# Reading a nanobody interface on an ArnR1-like domain

A site that mixes greasy and charged side chains poses a chemical problem: a binder must cover the nonpolar surface without leaving charges stranded away from water. Here the target is an ArnR1-like winged helix-turn-helix domain-containing protein from unclassified Candidatus Methanoperedenaceae, and the binder is a nanobody.

Target sequence: MMMSIVDIENETEVLLKYLKEERDSGIENVRIEEFILEREGHIPVEMLNLLEMCGFVKLDKNTMKISITTYGLRWLELPTK

Starting nanobody: EVQLQASGGGLVQAGGSLRLSCAASGSDSIIIEGAWYRQSPGKERELVAKSRGEETTYADSVKGRFTISNDAAKNTVDLQMNSLKPEDTAVYYCNAGFVGRGSLPGRGENVWGQGTQVTVSS

All structures and effects on binding are computational predictions, not measurements. Numbering is sequential along each chain, not by an antibody scheme. Every swap is in the binder, and each design is compared with the template, the best design so far.

## CDR3 and CDR1 against the helices

The first design is S103Y+P105R. In CDR3, Ser103 grazes the target's Glu9, and Pro105 rests on its Leu50 and Cys54. The pair renders the binder neither more nor less potent in the prediction, so the template stays. Tyr103 finds no lasting partner, and Arg105 only brushes the target's Ile8 and Leu50.

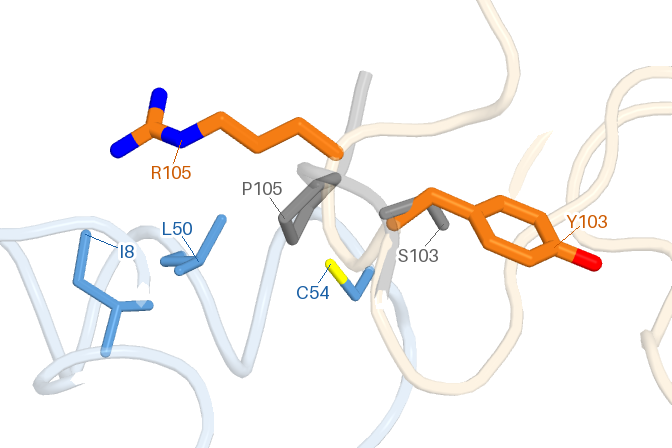
P105R+S103Y near Ile8, Leu50 and Cys54, with old side chains gray, new ones orange and target residues blue. These views use one predicted model apiece and draw its polar contacts as dashes; only those that persist from model to model count as bonds in the text.

Consider G100R+L104S. Gly100 skims the target's Trp75 and Leu78, while Leu104 lies against its Ile5. Predicted affinity is essentially unmoved. Arg100 is as peripheral as the glycine, and Ser104 only grazes Ile5 and Ile8, suggesting that the leucine's contact is dispensable.

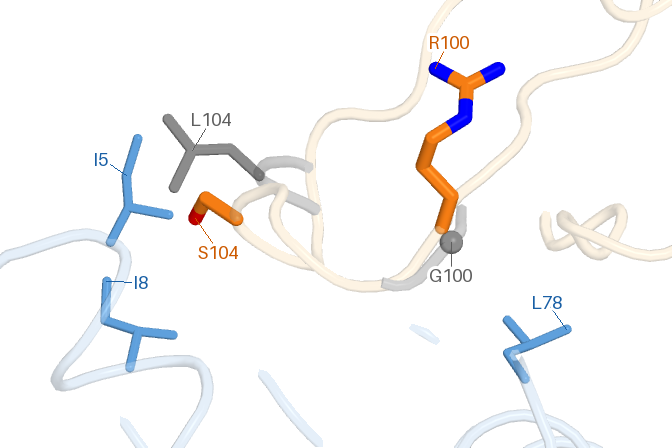
L104S+G100R beside the target's Ile5, Ile8 and Leu78.

In I30L+P105L, Pro105 changes along with CDR1's Ile30, which sits against the target's Tyr71, Arg74, Trp75 and Leu78. Bearing these swaps, the binder is predicted to bind more strongly and becomes the template. Leu30 keeps Tyr71 and Arg74, and Leu105 reaches the target's Ile5 and Ile8. Leucine plausibly suits both nonpolar surfaces, though neither swap can take sole credit.

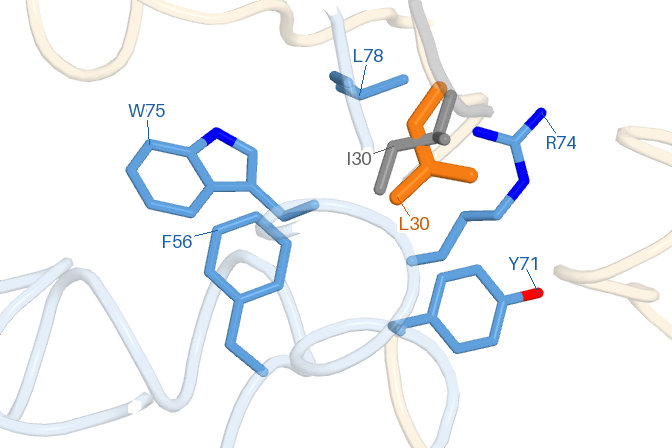
I30L among the target's Phe56, Tyr71, Arg74, Trp75 and Leu78.

L30R+L104I replaces that new Leu30 and also Leu104, which now contacts the target's Glu9, Thr12, Phe56 and Trp75. The design is classed as strongly affinity-reducing in the prediction. No reliable bound arrangement emerges. A positive charge near the target's Arg74 is one suspect, but the swaps are confounded.

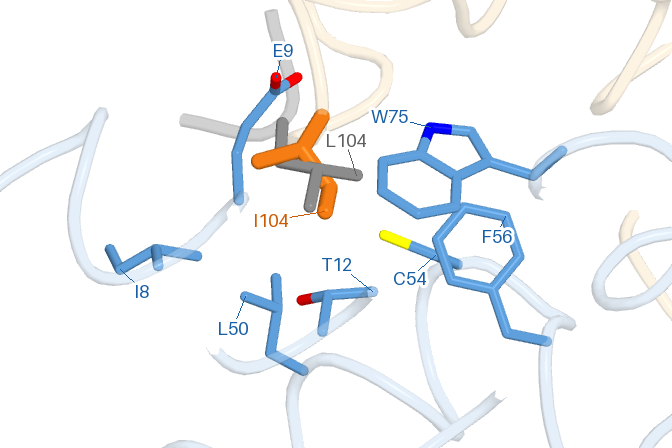
L104I with the target's Glu9, Thr12, Phe56 and Trp75.

Next comes T57Y+V99L. CDR2's Thr57 has no regular partner, and CDR3's Val99 leans on the target's Phe56. Weaker binding is computed. The complex is too uncertain to show whether either larger side chain causes crowding.

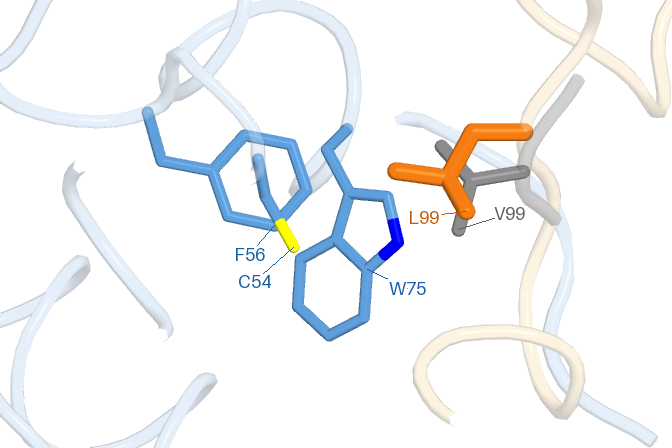
V99L near the target's Cys54, Phe56 and Trp75.

R101Y removes a CDR3 arginine that forms salt bridges with the target's Glu9 and Glu13, hydrogen-bonds to its Leu76 backbone, and lies along Trp75, Leu78, Pro79 and Thr80. The swap renders the binder far less potent in the prediction, with no dependable placement. Tyrosine offers bulk but no positive charge, which the glutamates probably require.

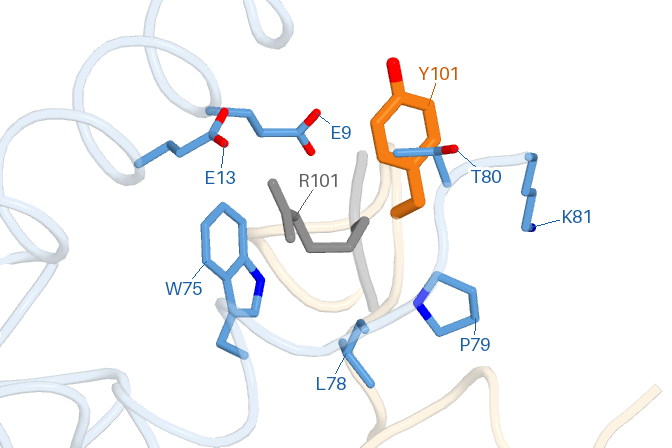
R101Y with the target's Glu9, Glu13, Trp75 and Leu78.

## CDR2 and the edge of CDR1

Consider E54W, in CDR2, where Glu54 makes a salt bridge with the target's Lys58. Computed affinity stays about level, and the template stands. Trp54 lies on the target's Lys58 and Thr69 and hydrogen-bonds to its Val57 backbone, while the binder's framework Asn70 settles against Tyr71. These contacts may simply repay the lost ion pair.

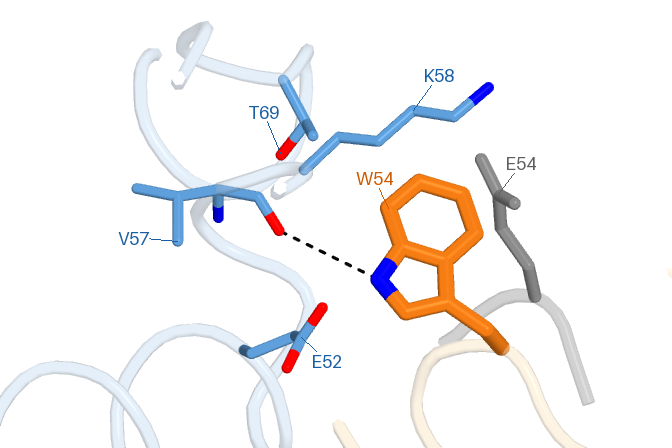
E54W beside the target's Val57, Lys58 and Thr69.

D28E+I31T alters two marginal CDR1 residues: Asp28 skims the target's Leu78 and Pro79, and Ile31 its Tyr71. With these swaps, the binder is expected to bind much less strongly. It cannot be placed with confidence, and such light contacts do not explain the loss.

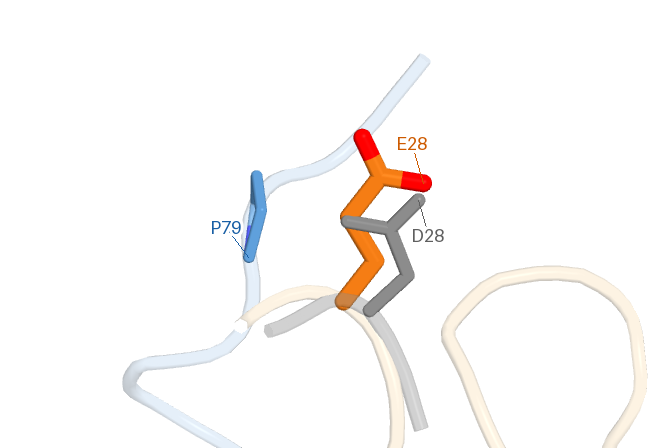
D28E near the target's Pro79.

G53A adds a methyl group at CDR2's Gly53, which has no consistent target contact. The prediction classes it as affinity-enhancing, and it joins the template. Ala53 just reaches the target's Glu52, Met53 and Gly55. It may fill a small gap or stiffen the loop.

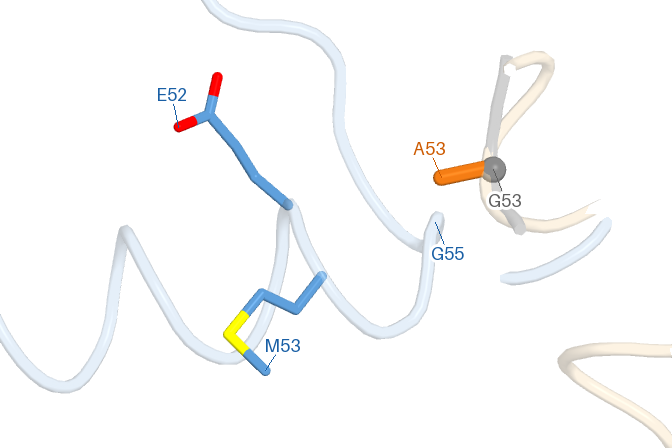
G53A beside the target's Glu52, Met53 and Gly55.

## CDR1 and CDR3 around the target's Trp75

In S27I+L30Y, Ser27 starts at the fringe of the target's Leu78 and Pro79, and Leu30 against its Tyr71, Arg74 and Trp75. Much weaker binding is computed, and no convincing complex forms. Tyrosine may be too broad for leucine's niche, although Ile27 could also be responsible.

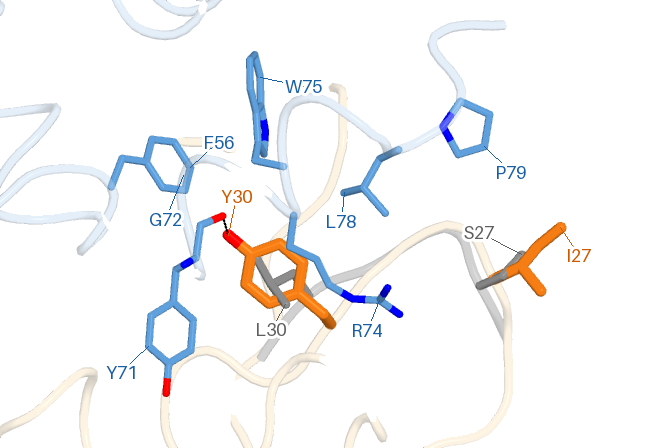
L30Y+S27I with the target's Tyr71, Arg74, Trp75 and Pro79.

D28I+R101F replaces Asp28, now resting on the target's Pro79, and Arg101, paired with its Glu13 and bonded to the Trp75 and Leu76 backbone. The swaps render the binder far less potent by prediction, leaving its position unresolved. Phenylalanine can make none of arginine's polar contacts, which fits the tyrosine result, though Ile28 may contribute.

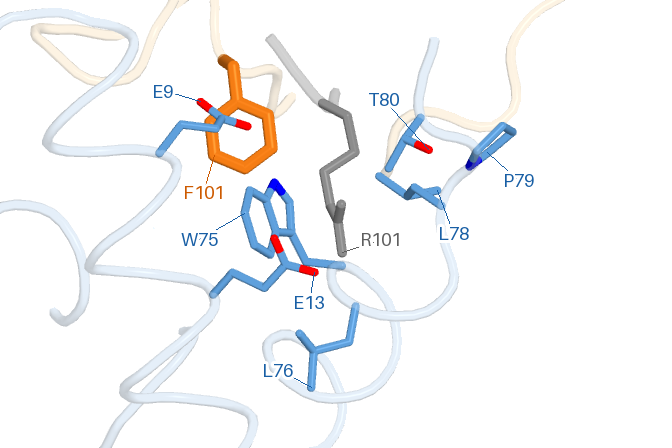
R101F laid onto the earlier design's pose, with the target's Glu9, Glu13, Trp75 and Leu76.

Consider D28Y+I32V, where Asp28 meets the target's Pro79 and CDR1's Ile32 meets its Cys54. Modelled affinity is lowered. Tyr28 keeps Pro79, but the shorter Val32 only skims Cys54, Phe56 and Tyr71. The binder's framework Ala72 loses its backbone hydrogen bond to the target's Arg74, and Arg101 leaves Pro79, suggesting a looser fit overall.

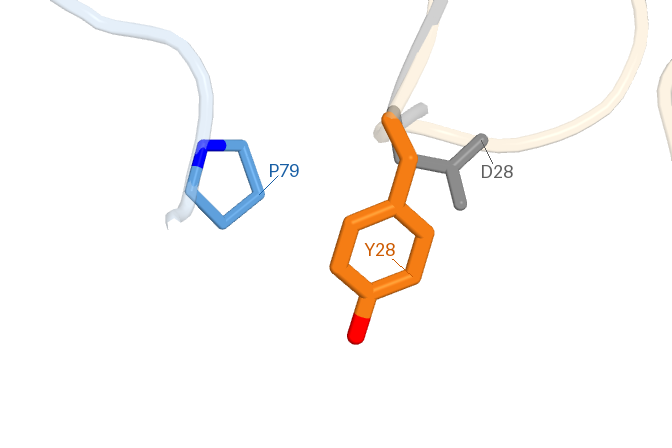
D28Y against the target's Pro79.

I31M+L104G changes Ile31, at the edge of the target's Tyr71, and Leu104, against its Glu9, Thr12, Phe56 and Trp75. Bearing both, the binder is predicted to bind more strongly and becomes the template. Met31 stays peripheral, while the Gly104 backbone hydrogen-bonds to Glu9. The binder's Arg101 regains its Glu9 salt bridge, Leu30 reaches Phe56, and Leu105 trades Ile5 for Thr12. Glycine may let CDR3 settle closer, but its effect is not isolated.

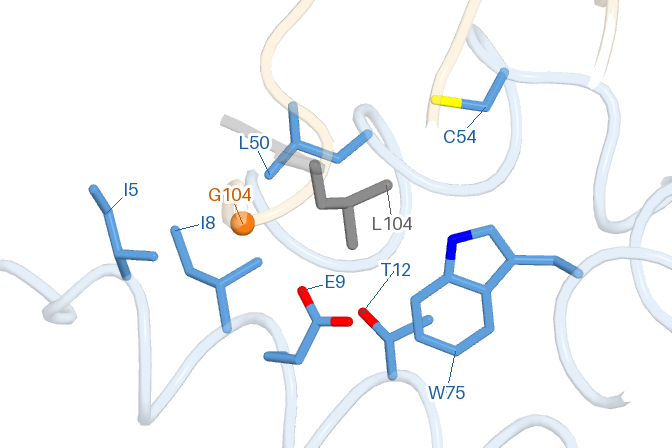
L104G near the target's Ile8, Glu9, Thr12 and Trp75.

L30M+I32V replaces Leu30, nestled among the target's Phe56, Tyr71, Arg74 and Trp75, and Ile32, on its Cys54. The computed classification is affinity-reducing. Met30 keeps those neighbors and adds Leu78, while Val32 again makes only glancing contact. Methionine's flexibility or valine's shorter reach could be the cost.

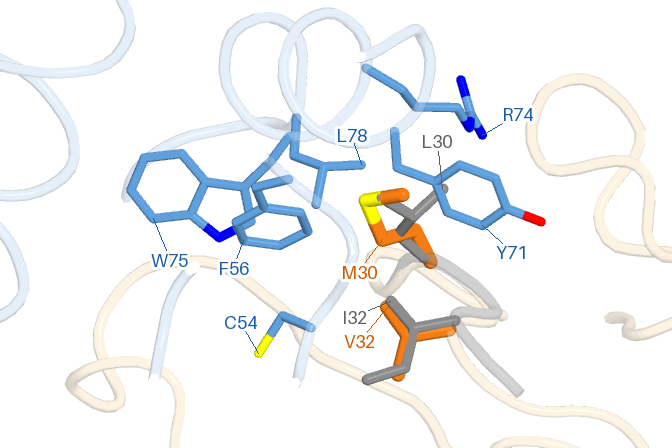
L30M+I32V with the target's Cys54, Phe56, Tyr71 and Trp75.

R101D reverses the charge of the residue bridging the target's Glu9 and Glu13. Far weaker binding is computed. Asp101 still touches the target's Thr80 but sits close to Glu9, and the binder's Gly100 loses a backbone hydrogen bond to Trp75. Repulsion probably compounds the loss of arginine's contacts.

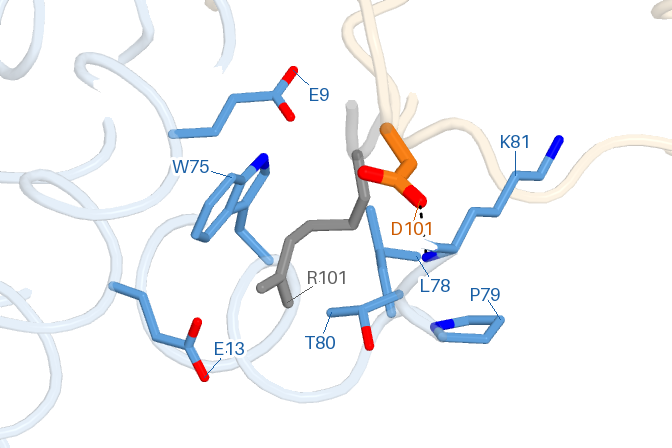
R101D near the target's Glu9, Glu13 and Thr80.

L30R, on its own, replaces the leucine enclosed by the target's Phe56, Tyr71, Arg74 and Trp75. It renders the binder much less potent in the model. Arg30 hydrogen-bonds to the Arg74 backbone and lies along Arg74 and Leu78, abandoning the aromatic rings. Despite new hydrogen bonds elsewhere, the binder loses the Ala72 bond to Arg74 and the Arg101 salt bridge to Glu9. This niche apparently tolerates a long, charged side chain poorly.

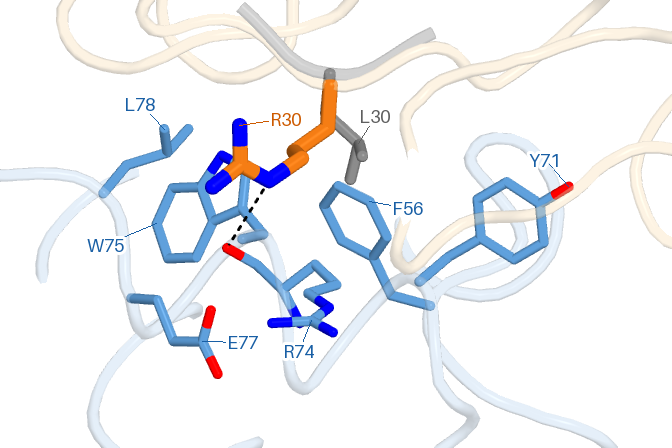
L30R among the target's Phe56, Tyr71, Arg74 and Trp75.

## The CDR3 tip and the nonpolar patch at Cys54

Consider G100W+G102Y. These glycines flank Arg101 and make backbone hydrogen bonds to the target's Trp75 and Glu9, respectively. Predicted affinity is raised, and both swaps enter the template. Trp100 only brushes Trp75 and Leu78, whereas Tyr102 keeps the Glu9 bond and adds packing there. The binder's Arg101 also presses on Glu9 and bonds to the Leu78 backbone, though Gly104 releases Glu9 and Leu105 leaves Thr12. Together the rings may brace the arginine.

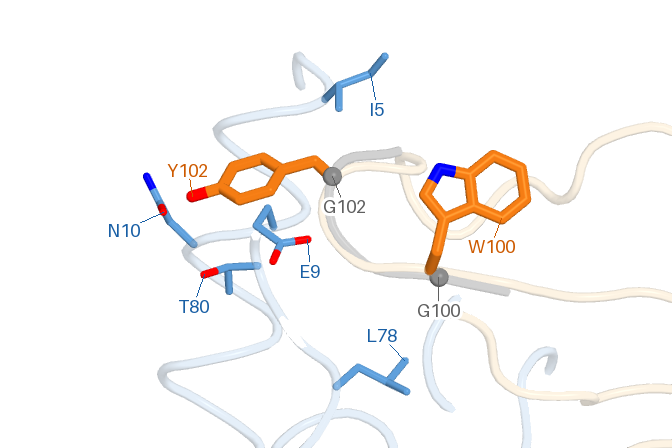
G102Y+G100W with the target's Glu9, Asn10, Leu78 and Thr80.

L105P restores the original proline where Leu105 now contacts the target's Ile8, Leu50, Cys54, Phe56 and Trp75. With this substitution, the binder is expected to bind less strongly. Pro105 keeps most of those neighbors but exchanges Cys54 for Thr12. The binder's Val99 gains Trp75 and Arg107 gains Ile5, yet Tyr102 loses its hold on Glu9. Proline's rigid ring probably reshapes the loop.

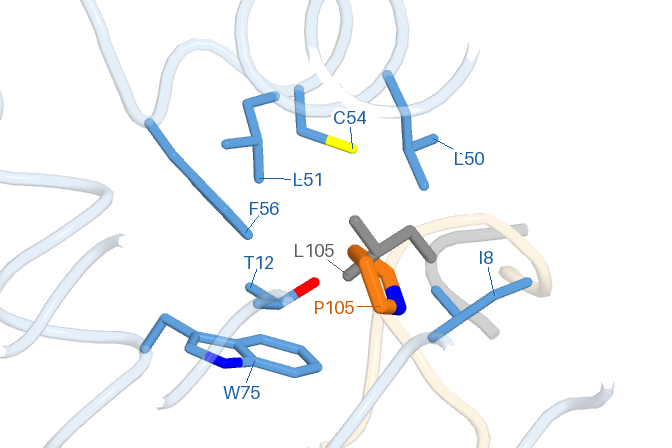
L105P among the target's Ile8, Leu50, Cys54, Phe56 and Trp75.

M31F+I32V changes Met31, which grazes the target's Tyr71, and Ile32, on its Cys54. The prediction classes the pair as strongly affinity-reducing. Phe31 stays marginal and Val32 contacts Cys54 and Phe56, but the binder's Leu30 loses Phe56. CDR1 may have shifted, though this hardly explains so large a drop.

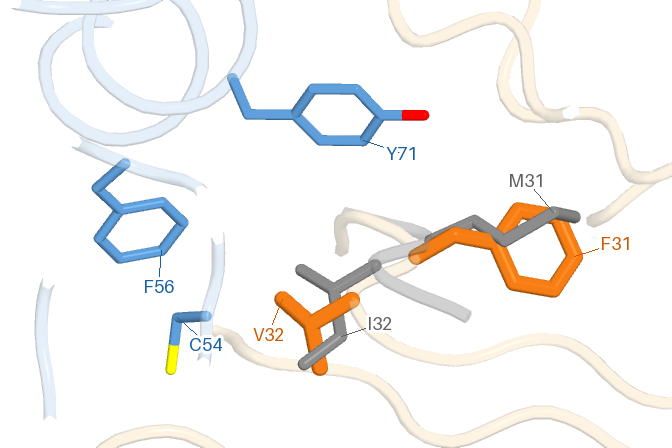
I32V+M31F near the target's Cys54, Phe56 and Tyr71.

## The whole interface

The best design is the template completed by G100W+G102Y, carrying I30L+I31M+G53A+G100W+G102Y+L104G+P105L. Its interface is modelled with confidence, and its predicted binding is far stronger than the starting nanobody's.

Final nanobody: EVQLQASGGGLVQAGGSLRLSCAASGSDSLMIEGAWYRQSPGKERELVAKSRAEETTYADSVKGRFTISNDAAKNTVDLQMNSLKPEDTAVYYCNAGFVWRYSGLGRGENVWGQGTQVTVSS

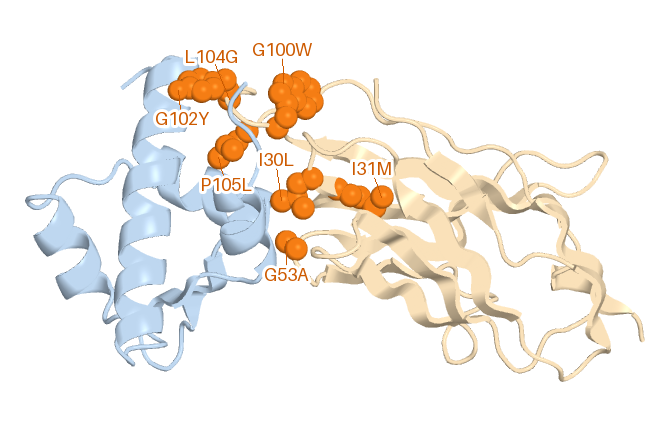
The final complex, with the target pale blue, the binder pale orange and side chains that differ from the start as orange spheres.

The predictions favor arginine at binder position 101, pairing with the target's Glu9 and Glu13 and bonding to the backbone near Leu76. They favor leucine at 30, against the target's Phe56, Tyr71, Arg74 and Trp75, and leucine at 105, against its Ile8, Leu50, Cys54, Phe56 and Trp75. Isoleucine is the safer choice at 32: every design with valine there fares worse, although always alongside another swap.

Around this core, the predictions favor alanine at binder position 53, aromatic rings at 100 and 102 together, and glycine at 104 with methionine at 31. Position 54 accepts glutamate or tryptophan. They disfavor aromatic or acidic replacements for Arg101, arginine at 30 and, in the final loop, proline at 105.